# Substitutions in an antibody Fv directed at a DUF1652 domain-containing protein

The target was a DUF1652 domain-containing protein: MFPLLQLCQIVESGFYPLSCTCTVNPDGSLRVTIIDPESGRVKLLITGVSTATLTSVRETANFIGELRTELKAGRRAFAG

The starting Fv, numbered sequentially along its heavy (H:) and light (L:) chains, was: VH: QVQLQESGPGLVKPSETLSLTCTVSGFPISDYLWHWVRQAPGKGLEWLGVIYGKRYTNYNTPFTSRLTISVDTSKNQFSLKLSSVTAADTAVYYCARPYGNTLIHWGQGTLVTVSS VL: EIVLTQSPDFQSVTPKEKVTITCRASQSVSKRLHWYQQKPDQSPKLLIKHISQLMSGIPSRFSGSGSGTDFTLTINSLEAEDAATYYCQQDLGHTITFGQGTKLEIK

Backbone model:
């Protein structure tokens, strides 16, 4: 089990060289915002992400990989 | 060169709705997170909320029942409505474009006074 | 909510002196801490992002440091035009918050 702050830090590190901000919503779900560091354009925004399955390094790495796939698919916004 | 410009009535009566528009030039409205921030006279900065596209909004907790932020993509504008205003809502209102959640471009600000 | 507390609230300073302003967060904000300058009757201006990254066009006399909950803005040799109010800001929490501000005046 990760503390939520540590989980956010791990998620934020998974998108270099893109800029990633991971925050915790009041209900305990995550908001992940990925920005092009040169232009400031939003590349991906996803919110309402459940942390129930993000309890290990492997599960967190799988989540990061799923978001990288969404980035390659060209999705720019995702409402939770 | 003005990239963000706030506009709207400078005087609003108590209990009515404060309505402001930010006009954006040089930046497609749908590509960025857009913020409203206010500053009561002699006081500090207070973040009100953010919008991305038409679907994502996040409001500061005290304002969740009164605040609406919306976008008009055809005019490249985003707007703020704050209902049921009181004298405590008197402030300079700023719109801002972030780099992420750092606010690098600010409008000039517009003073809104809530008075009978 | 993450509360940012600045110190001091007000400081009267002599030109050429070193000025230090602190910002303490109620919980760790990682590297998500930024500094703004606001001169009278002007919009705020971003000085430093992510603790220590100077924005383009900001004089090198400004620097930032810190980690976790304790952060510092430093002006190494104060100039008269640096008289302003300074705010820290965090964006790690679900809402953005600002410190209450530190007003610098020239003696």
């Amino acid at each position: 089990m990760f503390p939520l702050l540590q989980l956010c830090q791990i998620v934020e590190s998974g998108f270099y060289p893109l800029s990633c901000t991971c925050t915790v919503n009041p209900d305990g779900s995550l908001r992940v915002t990925i920005i092009d560091p040169e232009s400031g354009r939003v590349k991906l925004l996803i919110t309402g992400v459940s942390t129930a399955t993000l309890t290990s390094v492997r599960e967190t790495a799988n989540f990061i990989g799923e978001l990288r796939t969404e980035l390659k698919a060209g999705r720019r916004a995702f409402a939770g | 060169q003005v990239q963000l410009q706030e506009s709207g009535p400078g005087l609003v009566k108590p209990s009515e709705t404060l309505s402001l528009t930010c006009t954006v030039s040089g930046f497609p409205i749908s590509d960025y997170l857009w913020h409203w921030v206010r500053q009561a006279p002699g006081k500090g900065l207070e973040w009100l909320g953010v919008i991305y596209g038409k679907r994502y909004t996040n409001y500061n907790t005290p304002f969740t029942s009164r605040l609406t932020i919306s976008v008009d993509t055809s005019k490249n504008q985003f707007s703020l409505k704050l209902s049921s205003v009181t004298a405590a809502d008197t402030a300079v209102y700023y719109c801002a474009r972030p780099y992420g959640n750092t606010l690098i471009h600010w409008g000039q600000g517009t003073l809104v006074t809530v008075s009978s | 909510e993450i509360v940012l507390t600045q110190s001091p609230d007000f400081q009267s300073v002599t030109p050429k002196e070193k000025v230090t302003i602190t910002c303490r967060a109620s919980q760790s904000v990682s590297k998500r801490l930024h500094w703004y300058q606001q001169k009278p009757d002007q919009s705020p201006k971003l000085l430093i992002k992510h603790i220590s990254q100077l924005m383009s066009g900001i004089p090198s006399r400004f620097s930032g440091s810190g980690s976790g909950t304790d952060f510092t803005l430093t002006i190494n040799s104060l100039e008269a035009e640096d008289a302003a109010t300074y705010y820290c800001q965090q964006d790690l929490g679900h809402t953005i918050t600002f410190g209450q501000g530190t007003k610098l005046e020239i003696k």

All structures and binding outcomes described here were computed predictions, and none was measured.

## Aromatic residues of the heavy chain

The first mutant combined H:Tyr32Phe and H:Tyr52Arg. In the starting design, which served as the initial reference, H:Tyr32 lay against target Gly40 and Arg41, and H:Tyr52 against Val42, Leu45 and Arg76 (target residues carry no prefix). The mutant's affinity was estimated to be far lower than that of the reference. No reliable binding pose emerged. A positive charge placed beside Arg76 and two hydrophobic residues was a plausible cause, although neither substitution was tested alone.

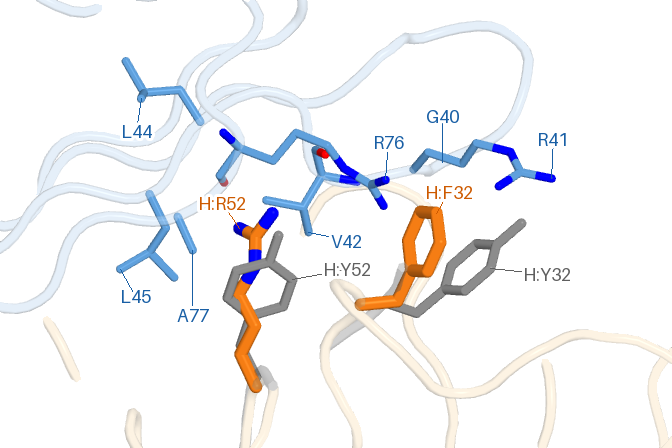
H:Tyr52Arg and H:Tyr32Phe are overlaid on the reference pose near Gly40, Arg41, Val42, Leu45 and Arg76, with old side chains gray, new ones orange and target residues blue. These views use one predicted model apiece and draw its polar contacts as dashes; the text counts only contacts that most of the models share.

The next mutant paired H:Tyr56Phe with H:Tyr99Val. H:Tyr56 had hydrogen-bonded to Arg31 and touched Leu45 and Thr47, while H:Tyr99 rested on Pro37 and Gly40 and bonded to the Pro37 backbone. When both substitutions were introduced, predicted binding held about steady, and the reference was kept. H:Phe56 met Leu45, Ala77 and Phe78, whereas H:Val99 only grazed the loop from Pro37 to Gly40. New hydrogen bonds elsewhere, to Ser19, Thr21 and Ser39, may have offset those lost.

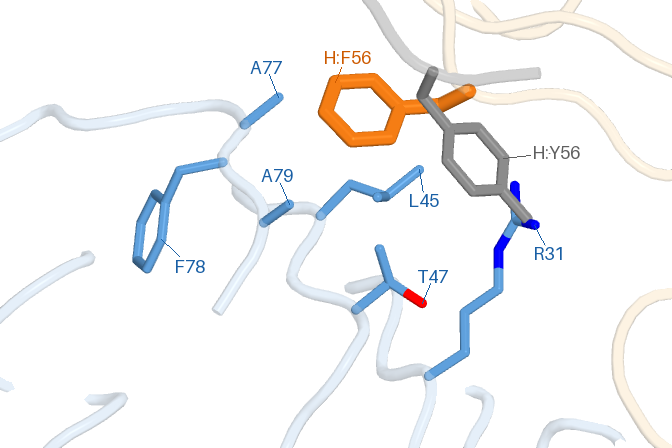
H:Tyr56Phe is shown with target Arg31, Leu45, Thr47, Ala77 and Phe78.

## The light chain and the target helix

L:Ser30Arg and L:Leu92Asn were made together. Both positions faced helical residues of the target, with L:Ser30 just reaching Gln9 and L:Leu92 resting against Leu5. The mutant showed greatly improved predicted binding and became the reference. L:Arg30 lay along Gln9, formed a salt bridge with Glu12 and hydrogen-bonded to the Cys22 backbone, while L:Asn92 made only marginal contact with Leu5 and Thr23. The longer reach at position 30 offered a likely explanation, but the gain belonged to the pair.

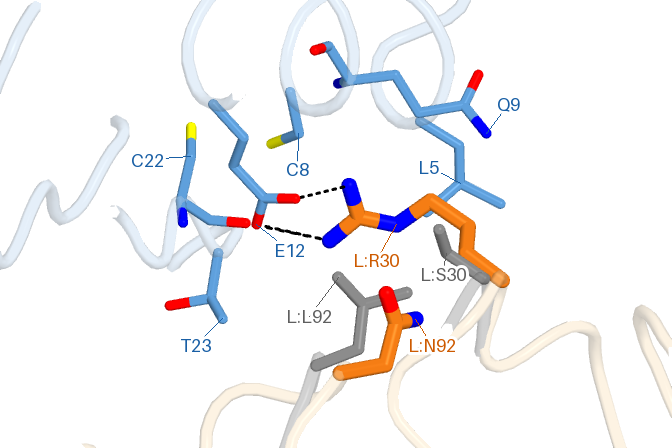
L:Ser30Arg and L:Leu92Asn are shown with target Leu5, Gln9, Glu12, Cys22 and Thr23.

## CDR-H1 beside Gly40 and Arg41

H:Tyr32His replaced the ring lying against Gly40 and Arg41 with a smaller, more polar one. The model suggested that this left affinity about where it was, and the substitution was not retained. Histidine preserved both contacts and added a hydrogen bond to the Gly40 backbone, so a smaller ring appeared sufficient to cover this stretch of loop.

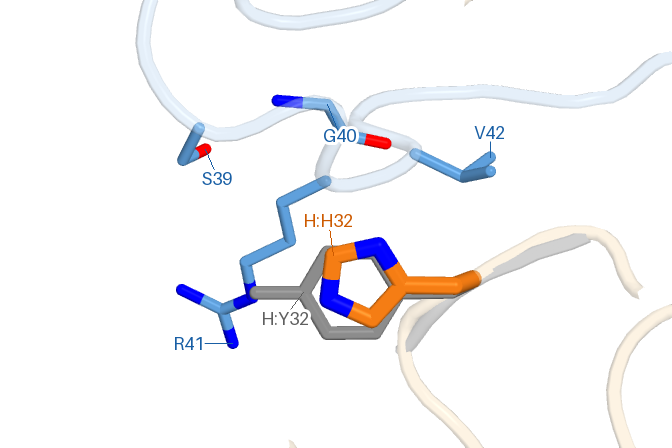
H:Tyr32His is shown beside the target loop from Ser39 to Val42.

## CDR-L1 and CDR-L3

L:Arg32Tyr removed a side chain that formed a salt bridge with Glu12 and hydrogen bonds with Thr21 and the Cys20 backbone. Its predicted effect on binding was unfavorable, and the reference stood. Tyrosine touched Glu12 and Thr21 and hydrogen-bonded to Glu12, but arginine's other polar interactions disappeared, and L:Arg30 lost contact with Gln9. The large, rigid ring may have fitted this site poorly.

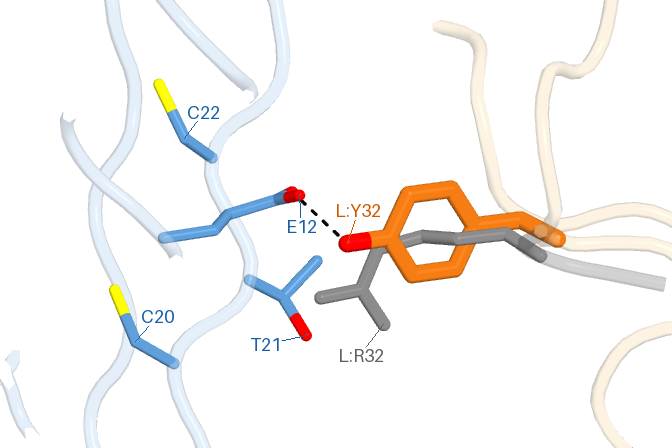
L:Arg32Tyr is shown with target Glu12, Cys20, Thr21 and Cys22.

In CDR-L3, L:His94Phe altered a residue that sat against Pro26 and made a backbone hydrogen bond with target Arg31. This mutant was expected to lose affinity and was set aside. Phenylalanine kept both interactions and also lay against Asn25, while H:Tyr99 lost its bond to the Pro37 backbone. The local contacts did not readily explain the decline, although a ring unable to form hydrogen bonds may have been ill suited to Asn25 and Arg31.

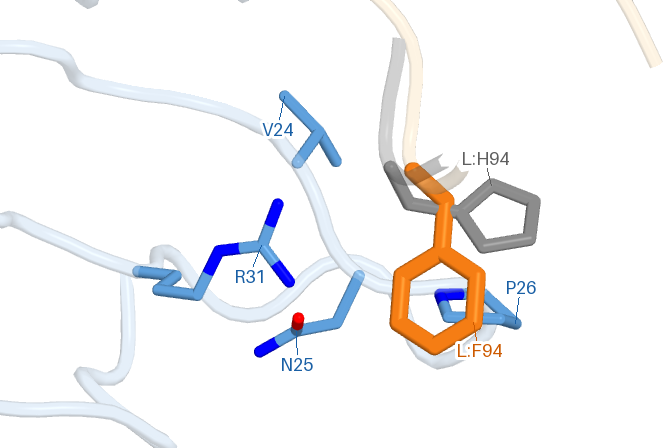
L:His94Phe is shown with target Val24, Asn25, Pro26 and Arg31.

L:Arg32His again replaced the arginine that engaged Glu12, Cys20 and Thr21. The mutant's affinity was estimated to be higher than that of the reference, which it succeeded. Like tyrosine, histidine hydrogen-bonded to Glu12 and touched both Glu12 and Thr21, but no neighboring contact was lost. The salt bridge at this position therefore seemed dispensable. Since the two rings made the same contacts with opposite outcomes, a better fit of the compact imidazole could only be inferred.

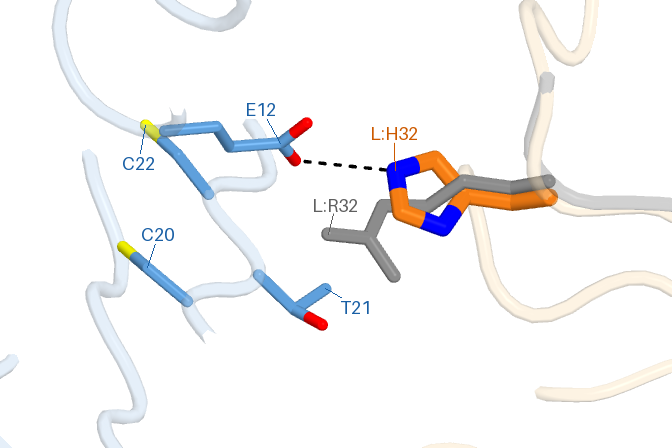
L:Arg32His is shown with target Glu12, Cys20, Thr21 and Cys22.

L:Arg30Met removed the charge from a residue that now touched Leu5 and Gln9, paired with Glu12 and bonded to the Cys22 backbone. When it was introduced, computed binding held roughly steady, and arginine was retained. Methionine lay across Leu5, Cys8, Gln9 and Glu12, and L:Asn92 gained a backbone hydrogen bond with Thr23. Nonpolar contact along the helix apparently compensated for the lost polar bonds, suggesting that length mattered more than charge.

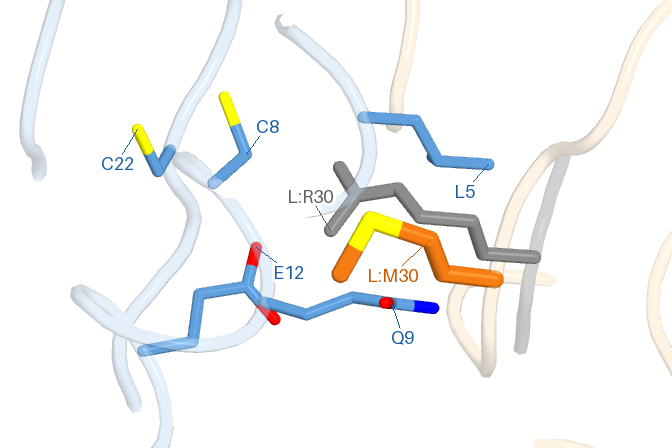
L:Arg30Met is shown with target Leu5, Cys8, Gln9, Glu12 and Cys22.

## Charged residues facing Arg41 and Glu12

H:Asp31Ser was combined with L:Lys31Gln. H:Asp31 formed a salt bridge with Arg41 and a main-chain hydrogen bond with Val42, whereas L:Lys31 scarcely reached Glu12. The mutant showed essentially unchanged predicted binding and was not carried forward. H:Ser31 still touched Arg41 and kept the Val42 bond, which required no particular side-chain group, while L:Gln31 had no persistent contact. Neither charge appeared essential.

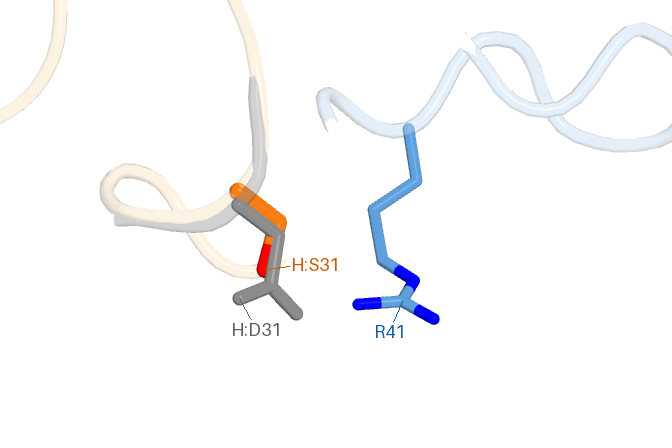
H:Asp31Ser is shown beside target Arg41.

## CDR-H3 and the Pro37 loop

H:Tyr99Thr shortened a side chain that, in the current reference, leaned on Glu38. The model suggested that affinity stayed much as before, and tyrosine was kept. Threonine touched Pro37 instead. As with the earlier valine, a small branched residue seemed able to sit beside this loop at little cost.

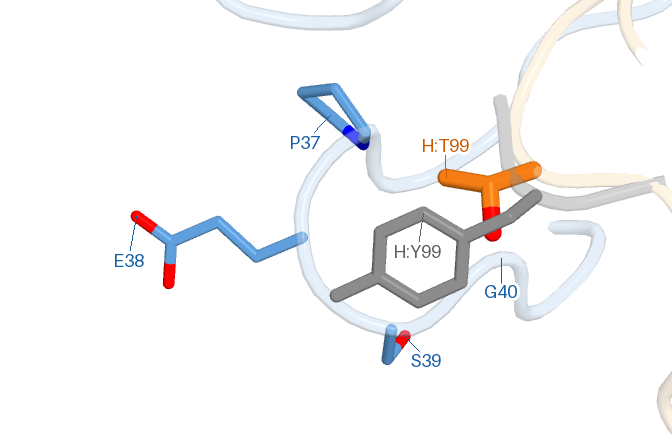
H:Tyr99Thr is shown beside the target loop from Pro37 to Gly40.

H:Pro98Gly changed the adjacent residue, which had no lasting contact with the target. The computed effect on binding was favorable, and this mutant became the reference. Glycine itself only brushed Gly40, but H:Tyr99 now reached Ile35, while H:Leu33 lost contact with Val42 and L:His94 lost a hydrogen bond to Asn25. Direct contacts explained little of the gain. Proline restricts the backbone and glycine frees it, so CDR-H3 may have settled more easily against the target.

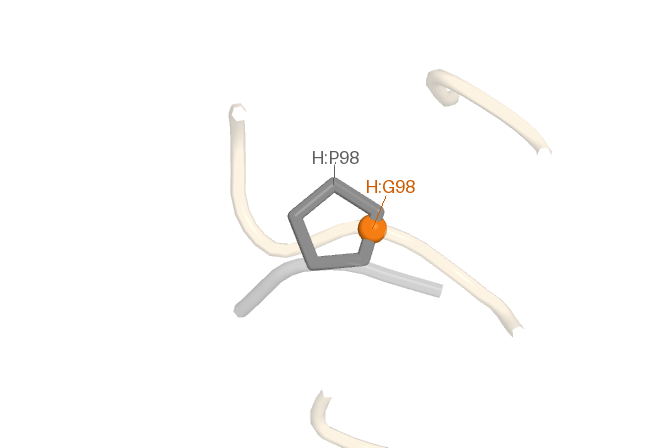
H:Pro98Gly is shown with no target residue near enough to be drawn.

## The heavy-chain surface from Ile35 to Phe78

H:Ser30Tyr and H:Asn58Phe placed rings at two peripheral positions, which had made only glancing contact with target Arg76 and Arg31, respectively. The mutant was expected to keep about the affinity of the reference and was not adopted. H:Tyr30 remained marginal, whereas H:Phe58 covered Arg31, Leu45 and Thr47. Among other shifts, H:Tyr56 gave up Arg31 and met Ala77, so the new ring may largely have taken over a surface already in use.

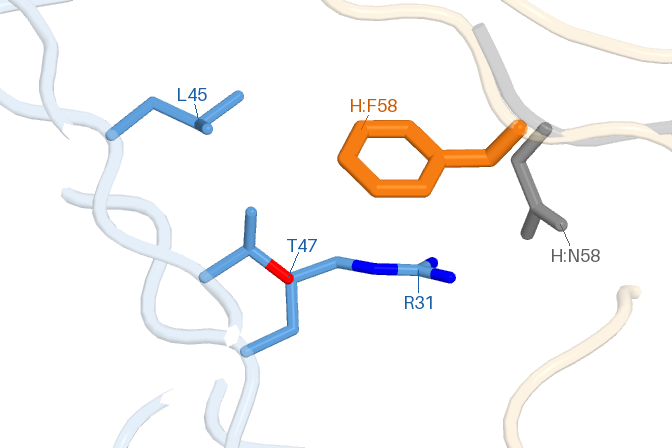
H:Asn58Phe is shown with target Arg31, Leu45 and Thr47.

H:Tyr99Phe removed the hydroxyl from a residue that now contacted Ile35, Pro37 and Gly40 and hydrogen-bonded to the Pro37 backbone. With this substitution, predicted binding stayed about level, leaving the reference in place. Phenylalanine lost the bond but spread over Ile35 and the loop from Pro37 to Gly40, and H:Arg97 bonded to the Ser39 backbone. The hydroxyl thus appeared to offer little net benefit.

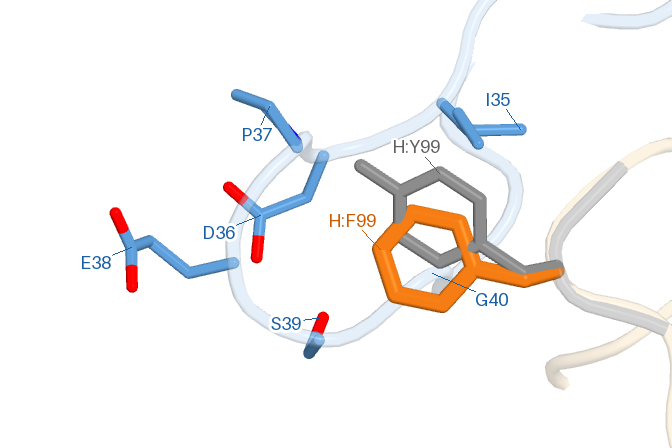
H:Tyr99Phe is shown with target residues Ile35 through Gly40.

H:Tyr99Ala removed the whole ring from the same site on Ile35, Pro37 and Gly40. The mutant showed about the same modelled binding, and the reference was again kept. Alanine only skimmed Ile35 and Gly40, and the bond from H:Arg97 to Ser39 reappeared, perhaps in compensation. This tolerance argued against the contact between H:Tyr99 and Ile35 as the main benefit of H:Pro98Gly.

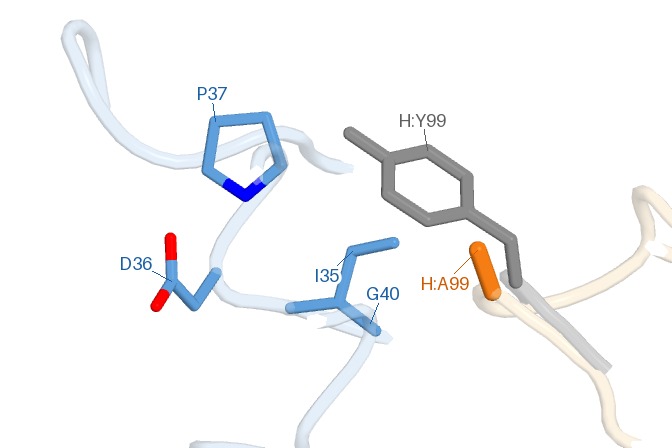
H:Tyr99Ala is shown with target Ile35, Asp36, Pro37 and Gly40.

H:Tyr32Arg exchanged the ring covering Gly40 and Arg41 for a flexible, positively charged side chain. The model suggested that this left affinity lower than before, and tyrosine was retained. H:Arg32 hydrogen-bonded to the Ser39 backbone and still touched Arg41, but it no longer covered Gly40 and brought like charges together. Repulsion from Arg41 was the likely cost, consistent with the tolerance of a largely neutral histidine here.

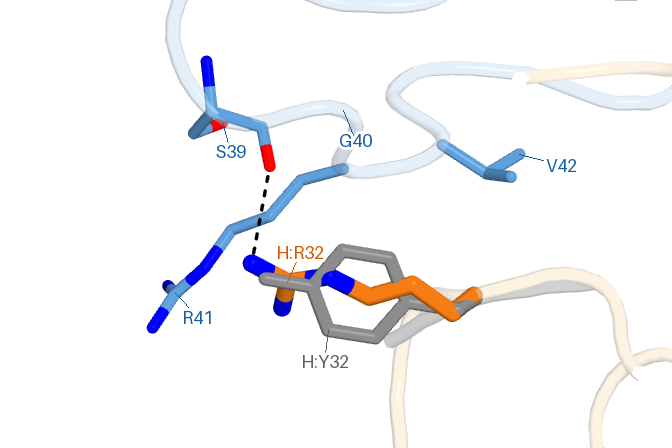
H:Tyr32Arg is shown with target Ser39, Gly40, Arg41 and Val42.

In CDR-H2, H:Tyr52Phe was paired with H:Arg55Asn. H:Tyr52 lay against Val42, Leu45 and Arg76, and H:Arg55 against Phe78. The predicted effect on binding was about neutral, and the reference was unchanged. Both new residues kept their predecessors' contacts, which suggested that position 52 relied on its ring more than its hydroxyl and that position 55 did not need a charge.

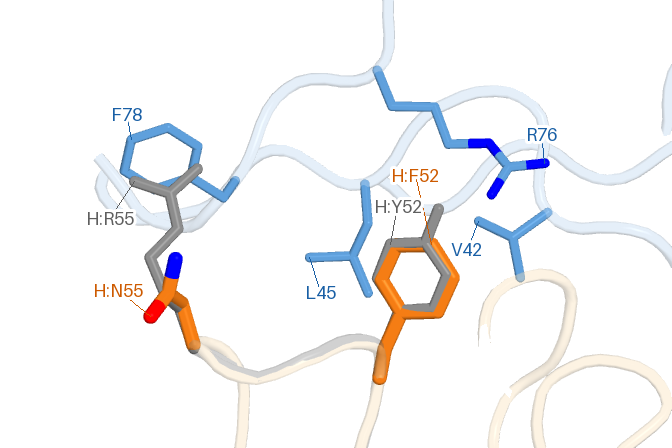
H:Tyr52Phe and H:Arg55Asn are shown with target Val42, Leu45, Arg76 and Phe78.

## The interface as a whole

The best design of the series carried L:Ser30Arg, L:Arg32His, L:Leu92Asn and H:Pro98Gly. It was predicted to bind far better than the starting design, with a confidently modelled interface.

Its sequence was: VH: QVQLQESGPGLVKPSETLSLTCTVSGFPISDYLWHWVRQAPGKGLEWLGVIYGKRYTNYNTPFTSRLTISVDTSKNQFSLKLSSVTAADTAVYYCARGYGNTLIHWGQGTLVTVSS VL: EIVLTQSPDFQSVTPKEKVTITCRASQSVRKHLHWYQQKPDQSPKLLIKHISQLMSGIPSRFSGSGSGTDFTLTINSLEAEDAATYYCQQDNGHTITFGQGTKLEIK

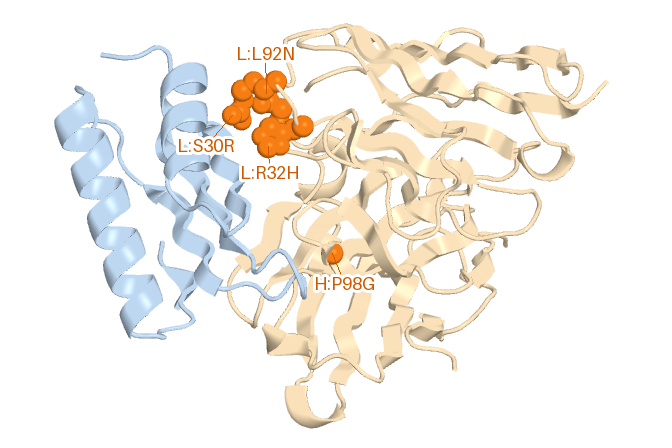
The final complex is shown with the target pale blue, the binder pale orange and the side chains that differ from the start as orange spheres.

On the light chain, the predictions favored a long side chain, arginine or methionine, at L:30 to reach the target helix, tested only alongside L:Asn92. They preferred histidine to arginine or tyrosine at L:32, facing Glu12, and histidine to phenylalanine at L:94, beside Pro26 and Arg31.

On the heavy chain, they favored tyrosine or histidine at H:32 against Gly40 and Arg41, an aromatic ring at H:52 against Val42, Leu45 and Arg76, and glycine over proline at H:98. The main-chain bond from H:31 to Val42 and the contact between an H:56 ring and Leu45 survived substitution, while H:99 accepted large and small residues alike. Beyond the larger rings at L:32 and L:94, the feature to avoid was positive charge facing target Arg41 or Arg76, as seen with arginine at H:32 and, less certainly, at H:52.